Designing a minibinder against a Demequina phospholipid-binding protein

The surface covered by the binder is mostly loops, with a few strand residues and a little helix, and it mixes aliphatic, aromatic and polar side chains. It belongs to a PBP family phospholipid-binding protein from Demequina, and our sequence may be just one domain of it. Plausible as they may look, all structures and binding effects here are computed, not measured.

Target: MRRHIGSALVITLLVAGCGTTADDAGGVQASLTVTSDDFANGTELPAWATANALGGQCTGDNTNPELTWESPSAATEGFALTLIDPDAHNFVHWMLADIPASTTAIARGGSDAVSGVGGKSSLSSTYDGTYFGPCPPGPDHHYVFTLYALDAPLNLEQGFSLADLKDAMRGHVLAEGALTGLRSGPA

Starting binder: MSDLLNPEEQKIAKKLIKEFGFTEKELKRLKLPIEISFYILIQNNKDPITEEQLRKAFEKVGKYR

Predicted starting complex, target first:
């Protein structure tokens, strides 16, 4: 028995529910949709998005995928972005703060052109605020792009740490959302 | 030295830099290749990085001296 064909009646209300119910009342403004033209959430990152490592296993192009998101409300004053690999000791591949509220996309390969304040890379200060691609040697790694919509500028300084970001965001996050890419080995 | 390595691994890395005879000019030029090599080791290893693993990393980077 399918649990109640009444589920089909709920589907009929689906159209009305997407923007008009308690869900749209902002109780879930902690949720922000992030998508990419280059990969789907939970799927393999393109090979060209991996690192180009001198003498290493990875021969990608070190190119960030395209990202698109939507502002959750008019209260948004800016965004922060992290790219973290929790499978490699929370390695920070990319971190930005004070992305302007008018910015809701980052072009493929556009990491150096994004307005904002660059956060500390786990690799090197050369990569503070810019994309450093994955280079996993074997078992699956998760590369989590997280967008935070904020109700105030954070006014962090270049090279801020992840701890600095978390402290500054406290009490200011309107919504957040994640897009996860996978890599199971070098490019 | 890179924050990727724990203090014991940093001691080993400094020792190996000395053994390989890297100059300050070389270390500046090769900073990023060295850091990428450490990143690769961390991803490969749930355990502390060994001296042998670090030595192999410096051997690879040393080809570009």
């Amino acid at each position: 028995m399918r649990r109640h064909i009444g589920s089909a009646l709920v589907i009929t209300l689906l159209v009305a529910g997407c923007g008009t119910t308690a869900d749209d009342a902002g109780g879930v403004q902690a949720s922000l949709t992030v998508t990419s033209d280059d990969f789907a959430n939970g799927t393999e990152l393109p090979a060209w998005a991996t690192a180009n490592a001198l003498g290493g296993q990875c021969t990608g192009d070190n190119t960030n995928p395209e990202l698109t998101w939507e502002s959750p409300s008019a209260a948004t004053e800016g965004f922060a972005l992290t790219l973290i690999d929790p499978d490699a000791h929370n390695f920070v591949h990319w971190m930005l703060a004070d992305i302007p509220a008018s910015t809701t996309a980052i072009a493929r390969g556009g990491s150096d052109a994004v307005s904002g304040v660059g956060g500390k890379s786990s690799l090197s200060s050369t990569y503070d605020g810019t994309y450093f691609g994955p280079c996993p040697p074997g078992p699956d790694h998760h590369y989590v792009f997280t967008l935070y919509a904020l109700d105030a500028p954070l006014n962090l300084e270049q090279g801020f740490s992840l701890a600095d970001l978390k402290d500054a965001m406290r009490g200011h996050v309107l919504a957040e959302g994640a897009l996860t890419g996978l890599r199971s080995g070098p490019a | 030295m890179s924050d990727l390595l724990n203090p014991e691994e940093q001691k080993i890395a400094k020792k190996l830099i000395k053994e390989f005879g890297f100059t300050e000019k070389e270390l500046k030029r090769l900073k990023l290749p060295i850091e990428i090599s450490f990143y690769i080791l961390i991803q490969n290893n749930k355990d502390p990085i060994t001296e042998e693993q670090l030595r192999k990393a410096f051997e690879k980077v040393g080809k570009y001296r």

The 65-residue binder lays its second helix across target A53, L54, F91, H93, L123, S124, Y127, F132, C135 and P137, while its third helix reaches target L54 and G55. Each step makes substitutions in the binder and is compared with the parent sequence, the best design up to that point.

1. Q: What does L32K+N45R+Y64H do to the starting design? A: The predicted effect is large and positive. In helix 2, binder L32 rests against target L123 and Y127, whereas the lysine only grazes target T126 and Y127. In the following loop, R45 turns a faint contact with target H89 into a backbone hydrogen bond. In helix 3, H64 keeps target L54 but gives up G55. Binder I42 and Q43 also gain packing on target F91 and A88, respectively, so the benefit may lie in how the whole helix sits. No substitution can be credited alone, and all three enter the parent sequence.

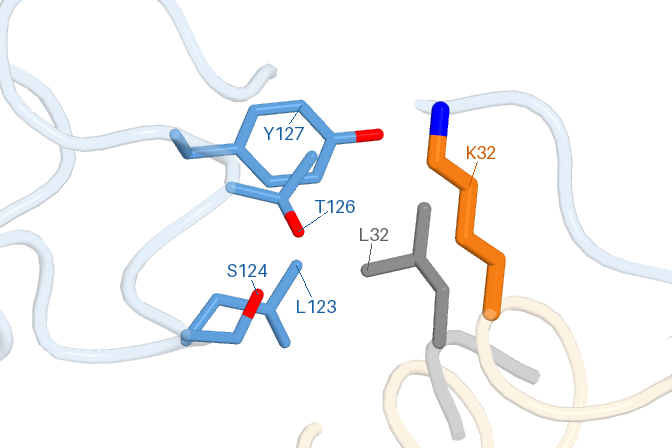
L32K beside target L123, S124, T126 and Y127, with the old side chain gray, the new one orange and target residues blue. Only one of the repeated predictions is pictured each time, with dashes for its possible hydrogen bonds; some don't hold up in repeat predictions, and the text doesn't count them.

2. Q: How does K32H+I40M+N44Q compare? A: It is far inferior by the score. Binder H32 remains at the fringe, brushing target L123 and Y127. M40 trades isoleucine's packing on target Q57 and C135 for L54 and P137. Q44 lies against target P137 without the hydrogen bond that N44 makes to target H141. Two more hydrogen bonds vanish, binder E35 to target S124 and binder Y39 to target H93, suggesting a disturbance along the helix. The parent sequence stays.

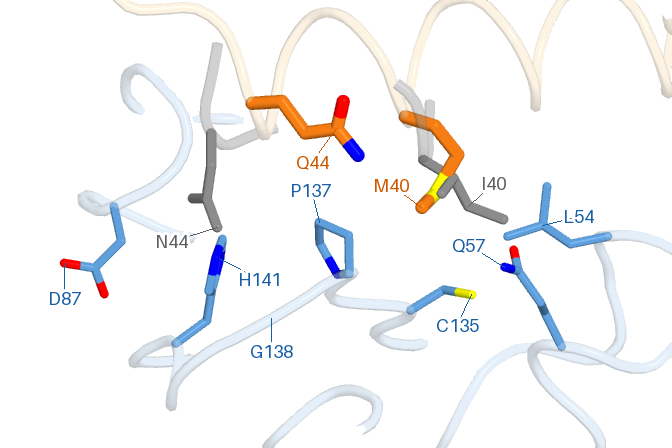
I40M and N44Q near target L54, Q57, C135, P137 and H141.

3. Q: What follows from L4P+I36T+K60G? A: The modelled interaction gets much weaker, and no reliable pose emerges. In the parent sequence, binder L4, in the opening loop, contacts target F91 and L123, I36 sits against target A53 and F132, and K60 skims target Q57. Threonine offers less nonpolar surface, proline constrains the loop and glycine tends to loosen a helix. Any of these could contribute, and none is kept.

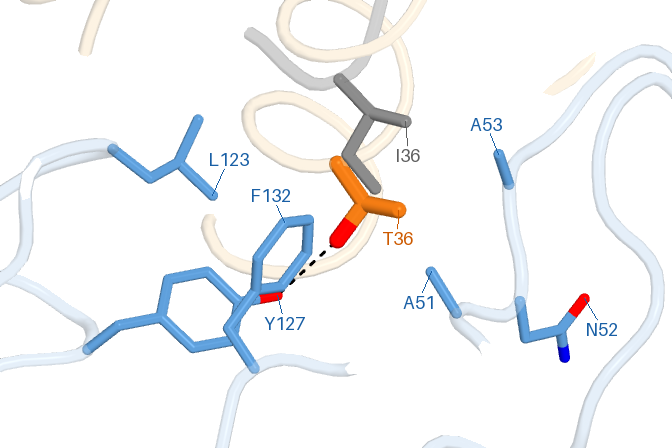
I36T among target A53, L123, Y127 and F132.

4. Q: And Y39T+N44L+R45Y? A: The predicted effect is strongly negative, leaving the binder's placement uncertain. In the parent sequence, Y39 of helix 2 touches target F91, H93, L123, F132 and C135, and hydrogen-bonds to H93 and the C135 backbone. Threonine is probably too short to do that work. Leucine also cannot repeat binder N44's bond to target H141, and R45, whose backbone bonds to target H89, changes too. The variant is dropped.

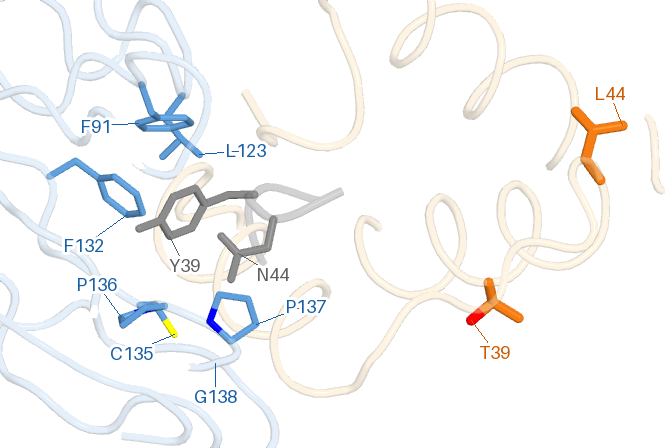
Y39T and N44L, overlaid on the parent's pose, near target F91, F132, C135 and P137.

5. Q: Where does L30I+E35R leave us? A: With a far inferior score and no trustworthy pose. Both sites are in helix 2. Binder L30 hardly reaches target L54, but E35 leans on target L123 and hydrogen-bonds to target S124. Arginine replaces an acceptor with a longer donor of opposite charge, making it the likelier cause, though isoleucine could also affect the fold. We keep the parent sequence.

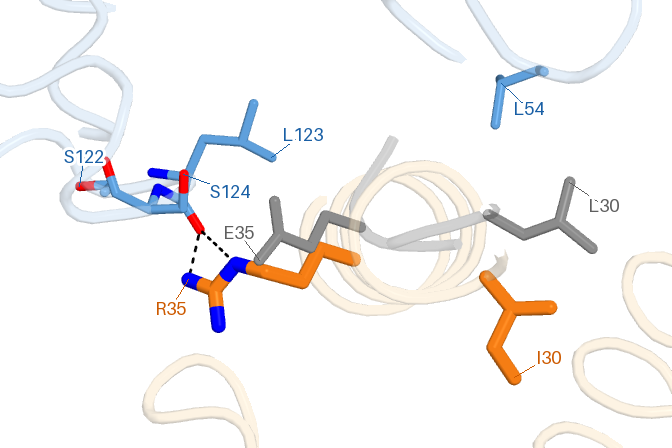
E35R and L30I with target L54, S122, L123 and S124.

6. Q: What happens with I36E+Y39F+N44Q? A: The modelled interaction weakens sharply, and no pose is convincing. Glutamate brings a charge to where binder I36 meets the nonpolar target A53 and F132. Phenylalanine preserves binder Y39's ring but lacks its hydrogen-bonding hydroxyl, and glutamine lengthens the side chain that bonds to target H141. We cannot tell whether the ring alone would suffice, and nothing carries forward.

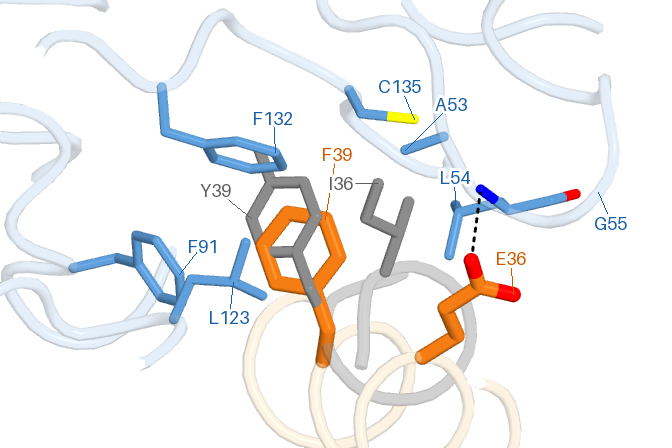
Y39F and I36E among target A53, F91, L123, F132 and C135.

7. Q: How does N44E+K60L fare? A: It is superior by the score. At the end of helix 2, binder E44 packs against target P137 in place of asparagine's hydrogen bond to target H141, so that bond appears dispensable. In helix 3, lysine's glancing contact with target Q57 gives way to leucine covering target L54 and G55. Burying this nonpolar patch is a plausible gain, although the two effects are not separated. Both substitutions join the parent sequence.

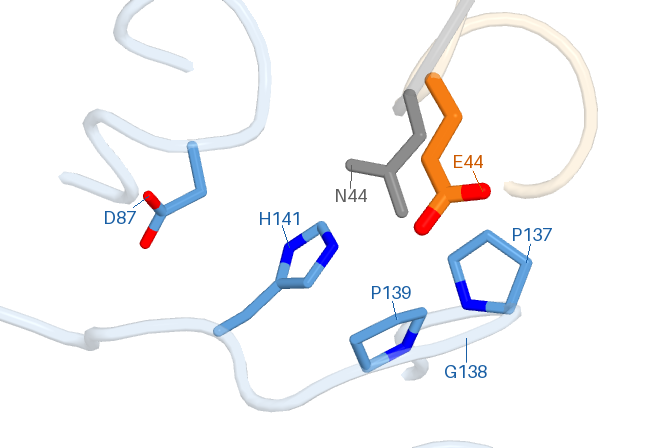
N44E beside target D87, P137 and H141.

8. Q: What is the effect of K31R+Y39M+L60K? A: It is predicted to be heavily negative, with no dependable pose. Binder K31, in helix 2, has only a marginal contact with target T126. Methionine lacks the ring and hydroxyl that Y39 presents to target F91, F132 and C135, while lysine replaces the leucine covering target L54 and G55. Earlier designs dock with K60, which points suspicion toward Y39M. The parent sequence stands.

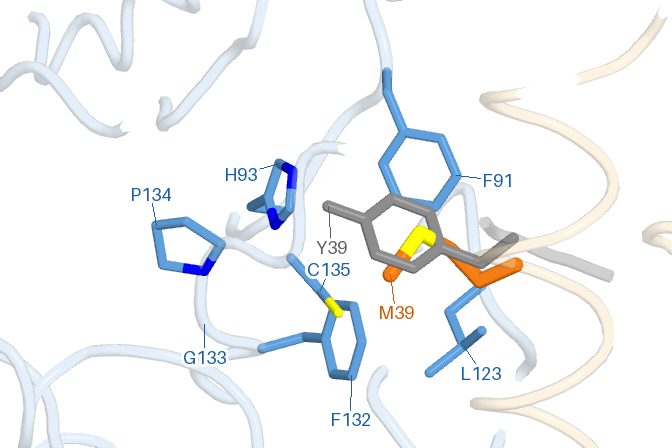
Y39M among target F91, H93, L123, F132 and C135.

9. Q: What about E44N+R45N+H64F? A: The modelled interaction gets much weaker. Binder N44 still meets target P137, but N45 loses the backbone hydrogen bond to target H89. F64 adds target G55 to its contact with L54, while binder L60 slips from target L54 and picks up Q57. Binder Y39 loses target L123, and binder I42 loses target F91. The extra contact at position 64 seems not to repay these scattered losses, and the variant is set aside.

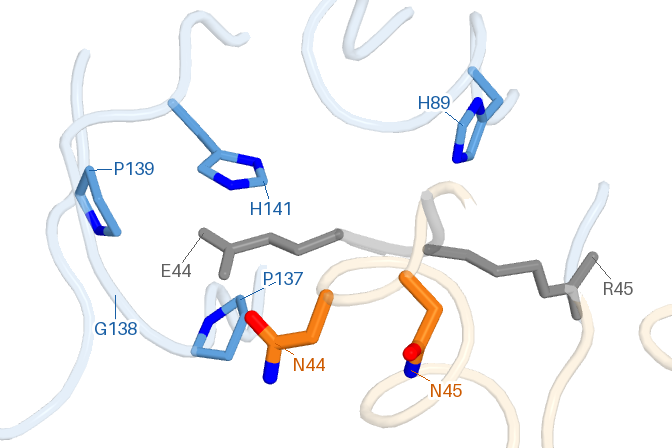
E44N and R45N near target H89, P137 and H141.

10. Q: How is E35N+E44L+H64K judged? A: Far inferior by the score, without a credible pose. Asparagine is shorter than binder E35 and may fall short of target S124. Leucine removes the charge beside target P137, and lysine replaces a ring on target L54 with a flexible, charged chain. Their separate costs are unknown, and the parent sequence is unchanged.

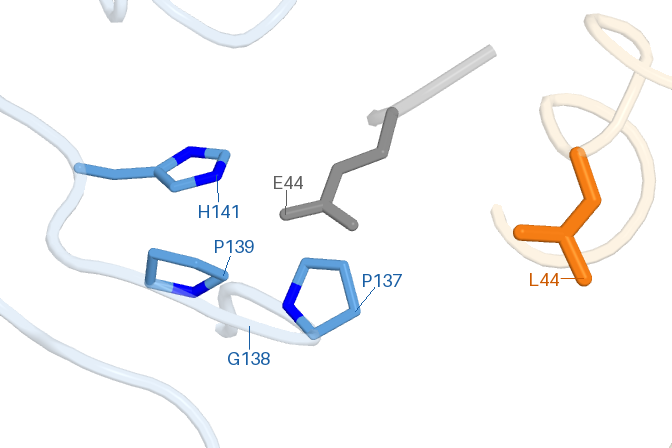
E44L, overlaid on the parent's pose, near target P137, G138 and H141.

11. Q: What comes of I36M+Q43V+E44G? A: A large negative predicted effect, with the docking unresolved. Binder Q43, in helix 2, fits against target A88 and P137 and hydrogen-bonds to the target C135 backbone, a bond that valine's side chain cannot make. Glycine removes the side chain by which binder E44 meets target P137. Methionine stays nonpolar but may fit target A53 and F132 differently from isoleucine. None is retained.

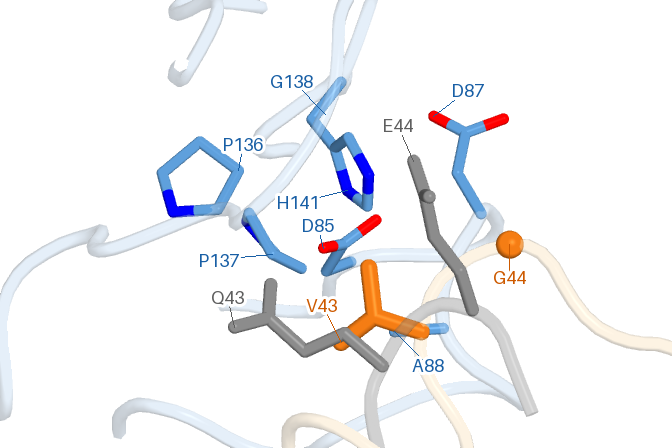
Q43V and E44G near target D87, A88, P137 and H141.

12. Q: How does the design respond to L4Q+I36R+L60V? A: Its modelled interaction becomes far weaker, and its position is in doubt. Arginine puts bulk and charge against target A53 and F132, probably a poor match. Glutamine makes the contact with target L123 more polar, and valine has less reach than leucine toward target L54 and G55. The parent sequence remains.

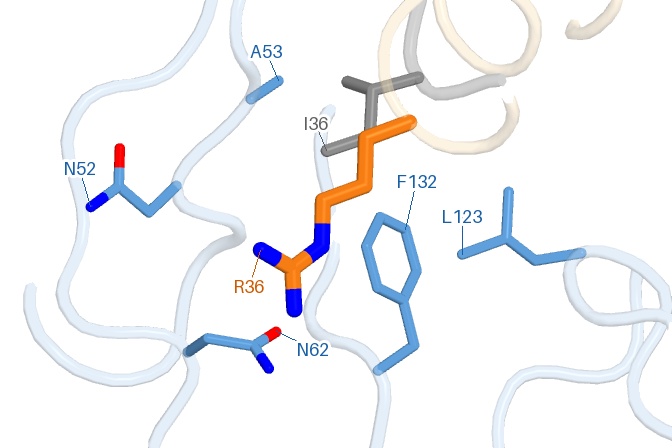
I36R among target N52, A53, L123 and F132.

13. Q: What does I42V+Q43M+E44Q bring? A: A far inferior score, with no well-defined pose. Valine trims the helix 2 side chain resting on target F91, and Q44 neutralizes the one beside target P137. Methionine is about as long as binder Q43 but has no amide to bond with the target C135 backbone. As with Q43V, that loss is a reasonable suspect, though it is not isolated. We discard the variant.

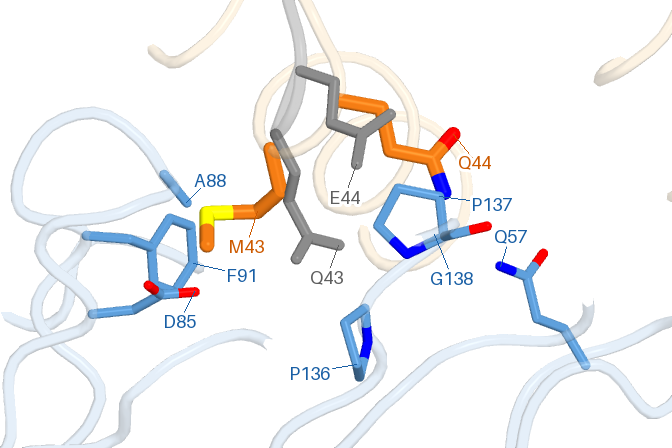
Q43M and E44Q, overlaid on the parent's pose, near target A88, F91 and P137.

14. Q: How does I36T+I40V+H64F turn out? A: The predicted effect is strongly negative. Binder T36 keeps target A53 but loses F132. Where I40 packs on target Q57 and C135, valine only brushes them and P137. F64 contacts target L54 just as histidine does, and binder Y39 loses target L123. The two smaller side chains appear to leave helix 2 underpacked, and the parent sequence is kept.

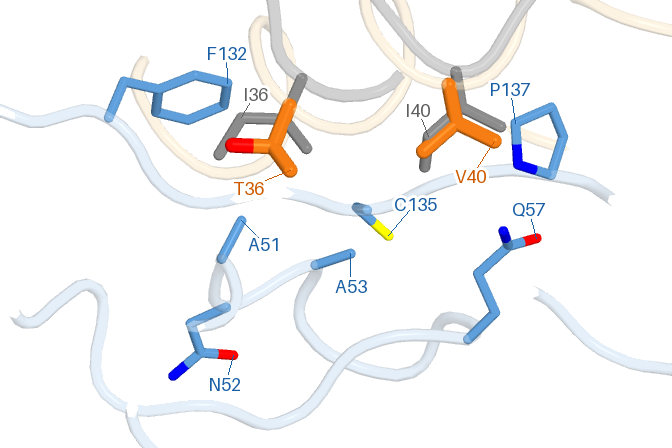
I36T and I40V among target A53, Q57, F132, C135 and P137.

15. Q: What do we get from L4P+E35D+E44Q? A: A much weaker modelled interaction, in a shifted pose. Binder P4 gives up target L123 and finds no stable partner. D35 keeps the charge but scarcely reaches target L123 and S124, losing the hydrogen bond, which suggests that length matters. Q44 stays on target P137. Binder I42 and I49 gain backbone hydrogen bonds to target H89, and I49 packs there too, but binder P33, I40 and I42 lose target L54, Q57 and F91, respectively. These substitutions are left behind.

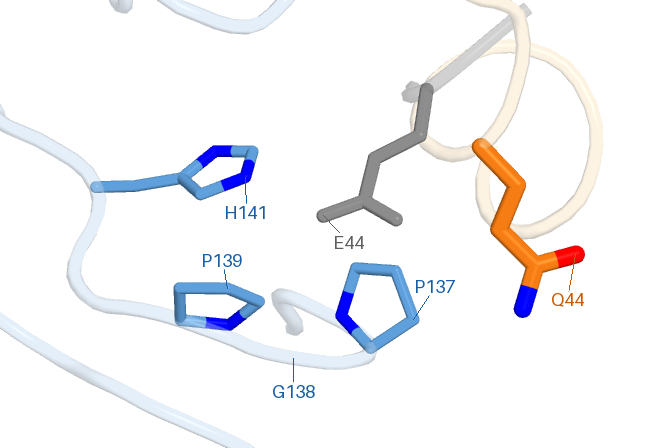
E44Q beside target P137, G138, P139 and H141.

16. Q: How does N6T+P48S+L60I compare? A: It is superior by the score. Binder positions 6 and 48 lie in loops and make no lasting target contact before or after. I60 keeps target L54 but gives up G55. The contacts do not explain the gain, which might come from the binder's own conformation. All three substitutions carry forward.

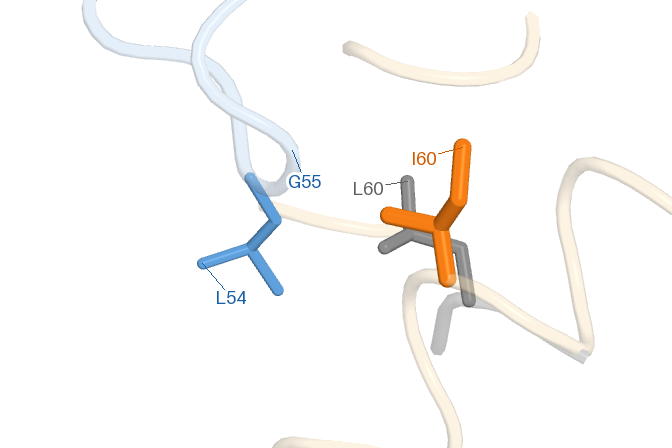
L60I with target L54 and G55.

The best design overall is that of step 16, N6T+L32K+N44E+N45R+P48S+K60I+Y64H relative to the start. It is far superior to the start by the score, and its interface is predicted with confidence.

Final binder: MSDLLTPEEQKIAKKLIKEFGFTEKELKRLKKPIEISFYILIQERKDSITEEQLRKAFEIVGKHR

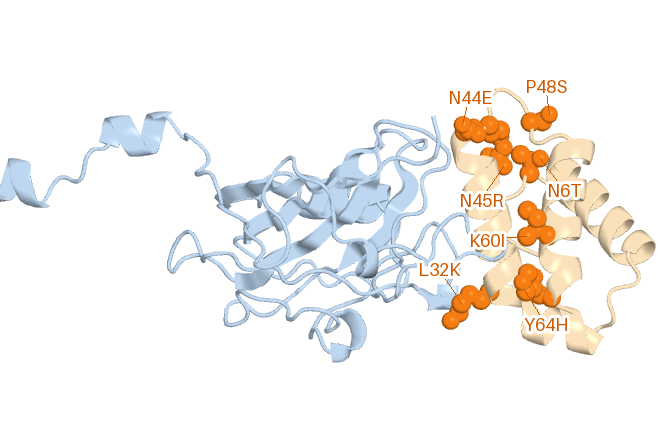
The whole final complex, with the target pale blue, the binder pale orange and side chains that differ from the start as orange spheres.

So what does this target want? Since substitutions always come in groups, each preference is an inference. The predictions favor a binder anchored by helix 2, with tyrosine at 39 to pack among target F91, H93, L123, F132 and C135 and hydrogen-bond to H93 and the C135 backbone. They favor isoleucine at binder 36 for target A53 and F132, at 40 for target Q57 and C135, and at 42 for target F91. Two long polar side chains complete this face: binder E35, bonding to target S124, and binder Q43, bonding to the target C135 backbone.

Around the edge, the predictions favor covering target L54 with binder P33, H64 and isoleucine or leucine at 60. Binder L4 rests on target L123, binder K32 on target Y127 and binder E44 on target P137. Binder R45 is present in every improved design, although its bond to target H89 is not evident in the final model.

The predictions argue against replacing binder Y39, shrinking or charging position 36, shortening position 35 or reversing its charge, and removing the amide at 43. Even conservative swaps on this face appear in much poorer variants, and new contacts elsewhere do not seem to compensate for loosening it.